Interviewer: The target is a Corynebacterium SagB family peptide dehydrogenase: MRVPNTEFIIKNPFPSEIDDAAENYVEATKVHRRTMGLDLPNISKVSAMTEVIKATFHSTKSMSGPRDILLPEPGSIAFEKQSQEQPINDRLADVLRRRSSVREILPSAPISLEILSYLLWCADGVTKEIQPGQRGRTAPSAVALYPRDIYCVTSTNNALPTLSGATWHYNPYTHALEWISDSGLEKVFDYEWHQSVIEHAQACLIVSGNFWRNRFKYNLRGTRFAHLEAGMVTENFLLASTVCGVQAMPFGGYFDDELAQSCGMDGLHEAPLSVVLFGGQVNGHDA

The starting design is an 89-residue minibinder: MSHLSPAEKRAFLERFKARVRRSYERHGEETGLTRASAERIAEVVEELADGRGDVEELDDLMYSLKPHQEHAIALRVYMHRFKHLVLGE

Backbone model:
């Protein structure tokens, strides 16, 4: 396994001799192979709680009252007039209406390197240089600290013709996949019920939290920002997958410390926050 | 800031062992610790610090604790600190 240059690793500058609430939170949210029955929902216990189940059908609070404001329908006549006077490119709305996560990745032709390149750039690539030494990214970050890293694990069985099964780090500043190890998707996700989930996946995207990259400034609040920003990167990737017709499946069933170790994360200063399995393009047949 | 002297590594090791003992003495079954497992954790971390032992055994002991119990969570964080600060991982 290739290890990162130590100058790119930001560690806790105050080696804790006390409990750290952010480190404890991250640890508490992990799933471990040895305790997964205690960490995952017990559906039989939930189904015995009928009133709780009924309450979950309300996916929002409701405070309905006489002072409510009913908003105009999106795309109303008033919105259309604004679009005509100052043209609004509504292609985002088209993507949002189409975006859907799959529950299973189906067999498909391998994605091209050009599509993979596009997906990674959309997730967290470099945009235009704003000024010398200051470059923005496709996903936002508080004070441009970017407390995250992006990994791609390619399948051995469903590999692209030009990429063997391996674990890669995405470097946005060079727009490159940096080789970490020859551990492909099937080796990284080696538990029995993982194998059916990854069977037709061609790769996964992993978004880490690199917590001390912003905690030197934000302390405990920095951990919250890292989690929010990982979600923004993930959503960019899901939207880009929709644009490309690529099957994408967010996946939460990984074992945190095992996944961290396979990517060269220590599980303390850097830990996985989000995983998306993805496959090849969905064939439209009539397109 | 990330490198520790041998004396500082020893001090951390003693604090880790003391935290394991305190967790057992004050919170025993609540954490999932037993007298045997608490004693074995203390032995294994000494063996590992001395260049002996099996890190997988430490993992087995720590991941057998109750995953949602606050002191068990803190002990697993201490395990990660131990691996980083003492073992150089």
């Amino acid at each position: 396994m290739r290890v990162p240059n130590t100058e790119f690793i930001i560690k806790n500058p105050f080696p804790s001799e006390i409990d750290d609430a952010a480190e404890n939170y991250v640890e508490a949210t992990k799933v471990h192979r040895r305790t997964m029955g205690l960490d995952l929902p017990n559906i039989s216990k939930v189904s015995a709680m009928t009133e709780v189940i009924k309450a979950t059908f309300h996916s929002t609070k409701s405070m309905s009252g006489p002072r409510d404001i009913l908003l105009p329908e999106p795309g109303s006549i008033a919105f259309e007039k604004q679009s005509q006077e100052q043209p609004i490119n509504d292609r985002l709305a088209d993507v949002l209406r189409r975006r859907s996560s799959v529950r299973e990745i189906l067999p498909s032709a391998p994605i091209s390197l050009e599509i993979l390149s596009y997906l990674l750039w959309c997730a967290d690539g470099v945009t235009k240089e704003i000024q010398p030494g200051q470059r923005g990214r496709t996903a936002p970050s508080a004070v441009a600290l970017y407390p995250r890293d992006i990994y791609c694990v390619t399948s051995t069985n469903n590999a692209l013709p030009t990429l063997s099964g391996a674990t890669w780090h995405y470097n946005p500043y060079t727009h490159a996949l940096e080789w970490i190890s020859d551990s492909g998707l099937e080796k990284v996700f080696d538990y029995e019920w993982h194998q059916s989930v990854i069977e037709h996946a061609q790769a996964c995207l992993i978004v880490s939290g690199n917590f001390w990259r912003n905690r030197f400034k934000y302390n405990l609040r920095g951990t919250r920002f890292a989690h929010l920003e990982a979600g923004m990167v993930t959503e960019n990737f899901l939207l880009a997958s929709t644009v490309c017709g690529v099957q994408a499946m967010p996946f939460g069933g990984y074992f945190d410390d095992e996944l961290a170790q396979s990517c060269g994360m220590d599980g303390l200063h850097e830990a996985p926050l989000s995983v998306v399995l993805f496959g090849g393009q969905v064939n439209g047949h009539d397109a | 800031m990330s490198h520790l002297s041998p004396a500082e590594k020893r001090a951390f090791l003693e604090r880790f062992k003391a935290r394991v003992r305190r967790s057992y003495e004050r919170h025993g079954e609540e954490t999932g610790l037993t007298r045997a497992s608490a004693e074995r954790i203390a032995e294994v971390v000494e063996e590992l610090a001395d260049g002996r032992g099996d890190v997988e055994e430490l993992d087995d002991l720590m991941y057998s604790l109750k995953p949602h119990q606050e002191h068990a969570i803190a002990l697993r964080v201490y395990m990660h600190r131990f691996k980083h600060l003492v073992l150089g991982e």

Where do they meet?

Designer: At a largely acidic patch of target helices and loops, including Glu17, Asp19, Glu23, Glu27 and Asp257. The binder's fourth helix supplies much of the interface, helped by its first and third helices and loops. Every structure and binding verdict here is computed rather than measured.

Interviewer: In the opening round, how does predicted affinity change with tryptophan in place of Val77 and lysine in place of Tyr78?

Designer: It falls sharply. Both sit in helix four, where Val77 rests against target Glu23, Asn24 and Glu27, while Tyr78 only grazes the target. Tryptophan may be too bulky at 77, but the variant cannot be placed reliably.

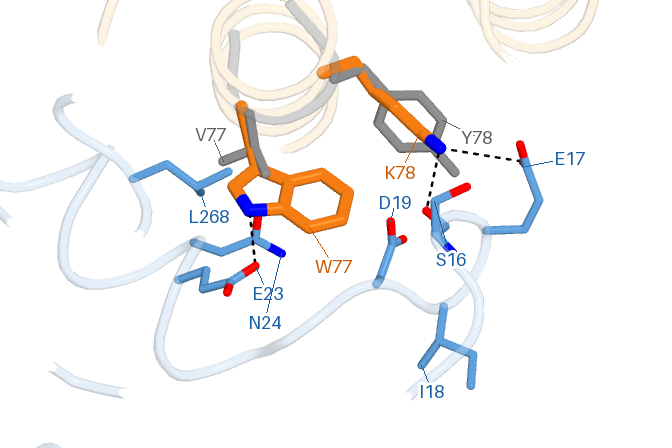
Tryptophan in place of Val77 and lysine in place of Tyr78 near target Asp19, Glu23 and Asn24, with old side chains gray, new ones orange and target residues blue. Only one of the repeated predictions is pictured each time, with dashes for its possible hydrogen bonds; a bond that most other predictions lack is treated as absent in the text.

Interviewer: Does lysine in place of Arg15, with glutamine in place of Arg81, outperform the running best?

Designer: No, it is predicted to underperform, and its docking is uncertain. Arg15 in helix one forms a salt bridge with target Glu17, as Arg81 in helix four does with target Glu23. Neutral glutamine cannot keep that pairing, which may contribute.

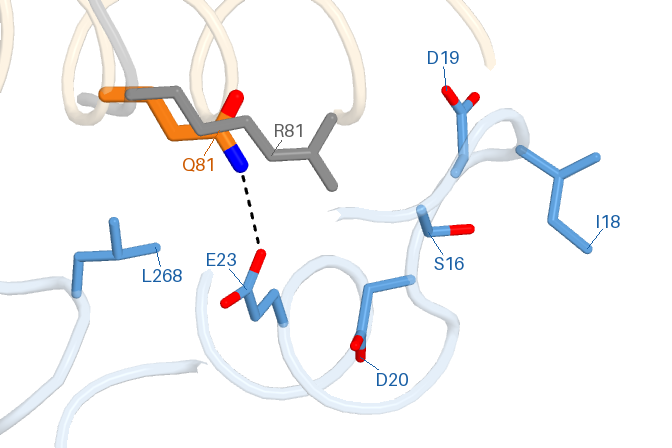
Glutamine in place of Arg81, near target Ser16, Ile18 and Glu23.

Interviewer: Will alanine in place of Asp60 and phenylalanine in place of Leu65 strengthen binding?

Designer: No, predicted binding weakens. Asp60 in helix three pairs with target Arg34, while loop residue Leu65 brushes target Thr35. Losing the salt bridge could matter, though no dependable complex emerges.

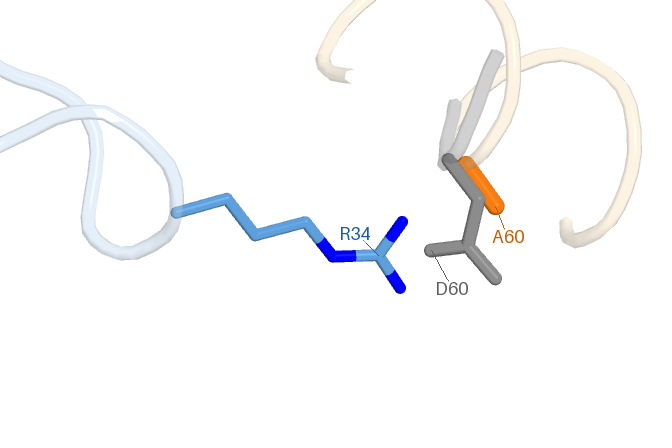
Alanine in place of Asp60, near target Arg34.

Interviewer: With tryptophan in place of Tyr78 and alanine in place of His84, would the variant bind more or less tightly than the running best?

Designer: More tightly in the prediction, making this the running best. Trp78 lies against target Glu17 and Ile18 and hydrogen-bonds to Asp19, all of which tyrosine only skims. Ala84 gives up histidine's packing against target Lys11 and His269. The larger ring plausibly helps, but neither replacement appears alone.

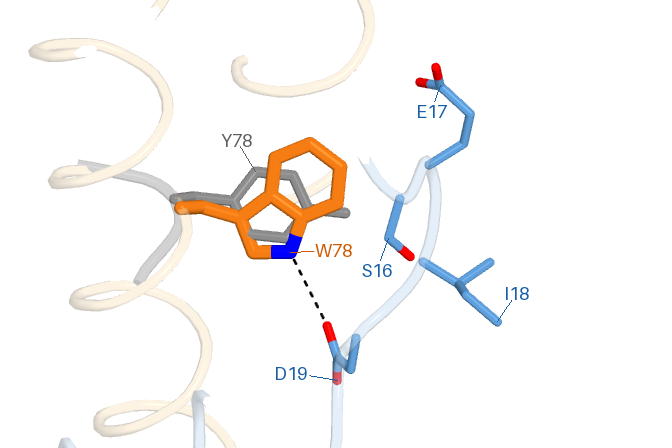
Tryptophan in place of Tyr78, near target Glu17, Ile18 and Asp19.

Interviewer: What happens to affinity with valine in place of Arg15, lysine in place of Arg19 and arginine in place of Val77?

Designer: Predicted affinity drops steeply, with no trustworthy placement. The original arginines pair with target Glu17 and Asp19. Those pairings may suffer, and arginine may not fit at 77 despite its acidic neighbours.

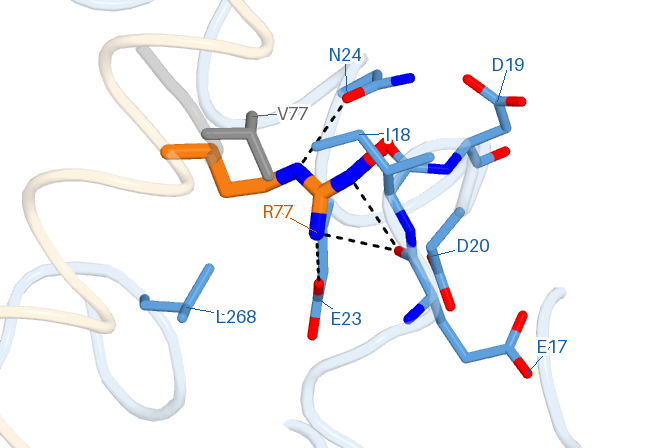
Arginine in place of Val77, near target Glu23 and Asn24.

Interviewer: Do lysine in place of Arg76, serine in place of Arg81 and tyrosine in place of Leu85 beat the running best?

Designer: No, modelled binding is weaker. Helix four loses its salt bridges to target Glu27 and Glu23. Tyr85 adds hydrogen bonds to the target's His269 and Asn12 backbone, apparently too little compensation.

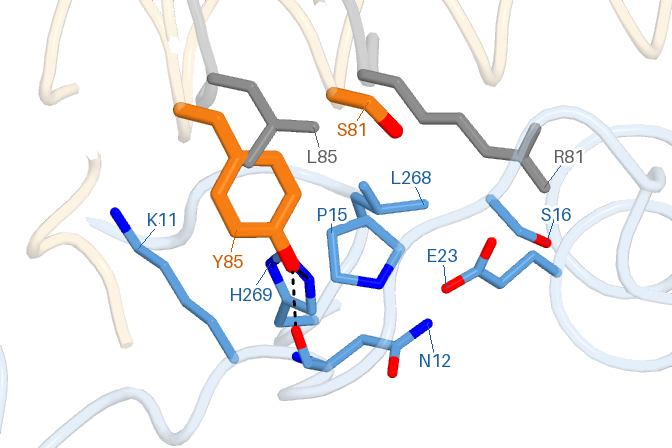
Serine in place of Arg81 and tyrosine in place of Leu85, near target Asn12, Glu23 and His269.

Interviewer: Will the binder hold more tightly with proline in place of Asp60, glutamate in place of Arg81 and lysine in place of Leu85?

Designer: No, it is expected to hold far less tightly. The arrangement is unresolved, but proline could distort helix three, glutamate could repel target Glu23, and leucine's contact with target Pro15 may be missed.

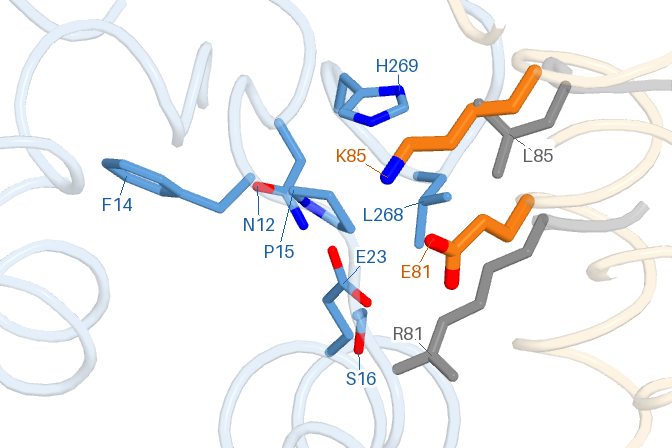
Glutamate in place of Arg81 and lysine in place of Leu85, near target Pro15 and Glu23.

Interviewer: Is binding stronger or weaker with glutamate in place of Asp60 and phenylalanine in place of Arg76?

Designer: Weaker, as computed. Glu60 keeps the salt bridge to target Arg34, whereas Phe76 touches target Glu27 without pairing with its charge. That loss may explain it, though binder Trp78 also loses its hydrogen bond to target Asp19.

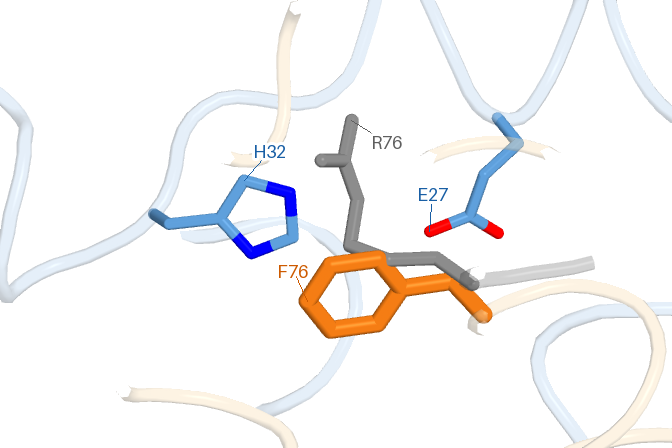
Phenylalanine in place of Arg76, near target Glu27 and His32.

Interviewer: How does affinity respond to aspartate in place of Arg76 and valine in place of Leu85?

Designer: Predicted affinity falls a long way, and no convincing complex forms. Aspartate would face target Glu27 with a like charge, while the shorter valine might not reach target Pro15.

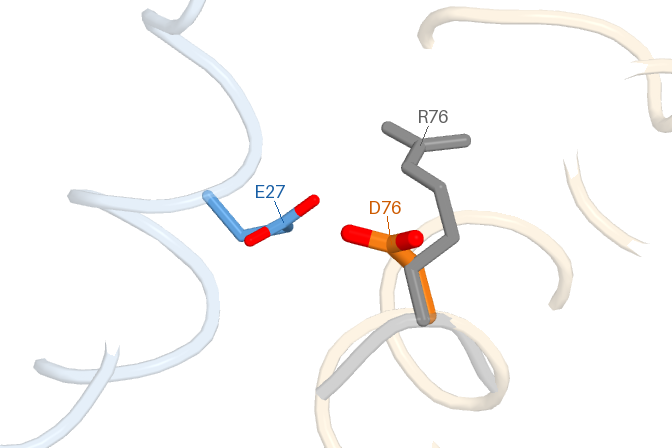
Aspartate in place of Arg76, near target Glu27, with the variant laid onto the earlier design's pose.

Interviewer: Does alanine in place of Arg15, with isoleucine in place of Asp59, outperform the running best?

Designer: Yes, it is predicted to, and both carry forward. Ala15 still touches target Glu17, without the salt bridge. Ile59 in helix three grazes target His32 and Arg34, where aspartate has no lasting contact. These contacts do not explain the gain.

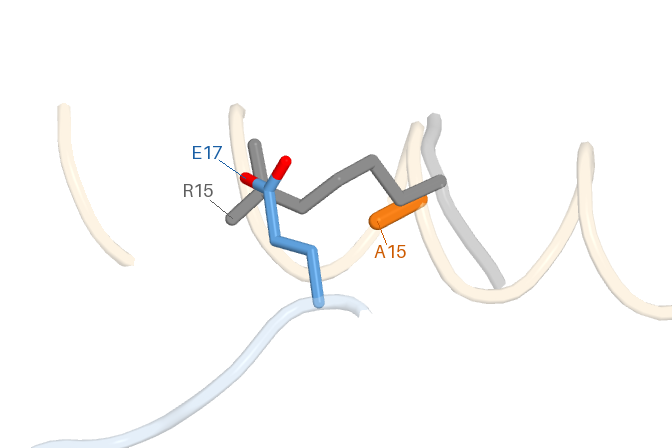
Alanine in place of Arg15, near target Glu17.

Interviewer: Will threonine in place of Tyr63, tyrosine in place of His68 and arginine in place of Val77 tighten binding?

Designer: No, predicted binding is much weaker, with no settled orientation. Tyr63 in helix three leans on target His32 and Arg34 and hydrogen-bonds to Glu27 and Asp257. Binder loop residue His68 hydrogen-bonds to target Asp39. This round alters both and may crowd position 77, so no single cause stands out.

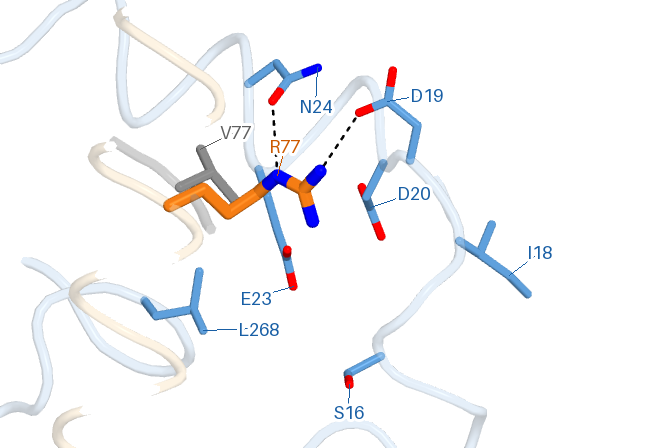
Arginine in place of Val77, near target Asp20, Glu23 and Asn24.

Interviewer: Would proline in place of Met1, tyrosine in place of Phe16 and threonine in place of Val77 help or hurt?

Designer: They help predicted binding, and all three join the running best. Thr77, about valine's size, adds a hydrogen bond to target Asn24. Pro1 gains a backbone hydrogen bond with target Lys11. Position 16 stays off the interface, though binder Phe12 now meets target Pro15 and Ser16. The credit cannot be divided.

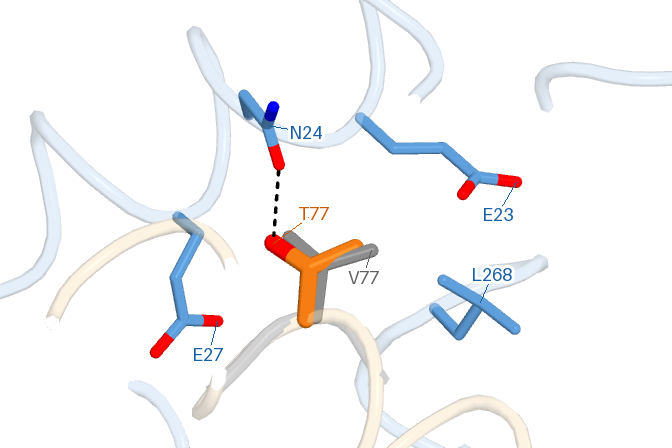
Threonine in place of Val77, near target Glu23, Asn24 and Glu27.

Interviewer: What change in affinity follows leucine in place of Ala15 and lysine in place of His80?

Designer: Computed affinity falls. Leu15 keeps touching target Glu17. His80 in helix four hydrogen-bonds to target Glu27, Lys30 and Asp257. Lysine pairs with both acids but brings positive charge close to that Lys30, which may offset the benefit.

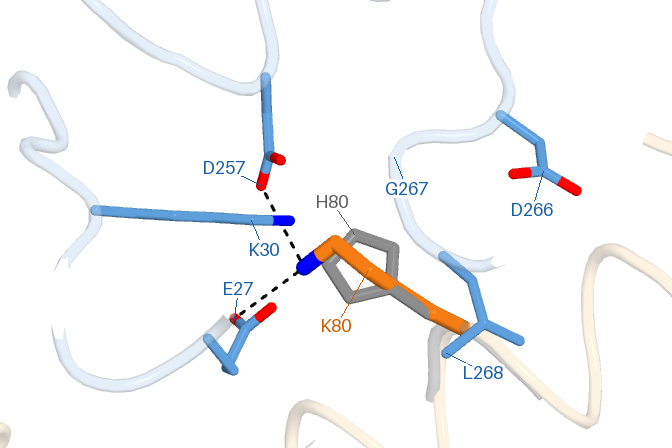
Lysine in place of His80, near target Glu27, Lys30 and Asp257.

Interviewer: Do asparagine in place of Arg76, arginine in place of Trp78 and phenylalanine in place of Ala84 surpass the running best?

Designer: No, predicted binding is far worse. Arg78 gains a salt bridge to target Asp19, and Phe84 meets target Lys11 and His269. But Asn76 loses the bridge to target Glu27, and binder His3, Phe12 and Leu85 lose contacts, which together may outweigh the gains.

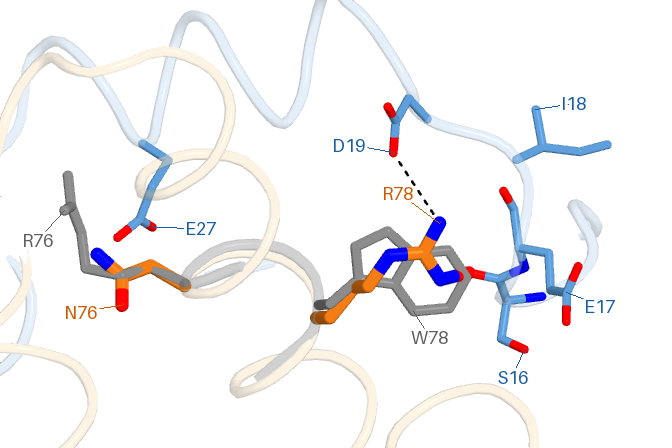
Arginine in place of Trp78 and asparagine in place of Arg76, near target Asp19 and Glu27.

Interviewer: Which design is best overall?

Designer: The one carrying Pro1, Ala15, Tyr16, Ile59, Thr77, Trp78 and Ala84. It has a confidently modelled interface and is predicted to bind far better than the start: PSHLSPAEKRAFLEAYKARVRRSYERHGEETGLTRASAERIAEVVEELADGRGDVEELIDLMYSLKPHQEHAIALRTWMHRFKALVLGE

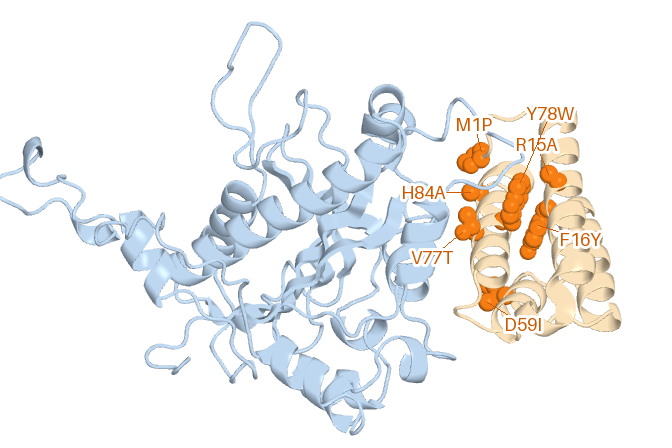
The whole final complex, with the target pale blue, the binder pale orange and side chains that differ from the start as orange spheres.

Interviewer: What does this target want from a binder?

Designer: The predictions favor a fourth helix with arginines at 76 and 81, facing target Glu27 and Glu23. They favor small threonine at 77, broad tryptophan at 78, histidine at 80 amid mixed charges, and alanine and leucine at 84 and 85. Around that helix, binder Arg19 pairs with target Asp19, binder Asp60 and Tyr63 meet target Arg34, and binder His68 hydrogen-bonds to target Asp39.

They disfavor replacing Arg76 or Arg81, especially with acids, and putting bulk at 77 or positive charge at 78, though each lesson is inferred from combined replacements. Even on this acidic surface, fit seems to count as much as charge: the best design does without the starting salt bridge to target Glu17.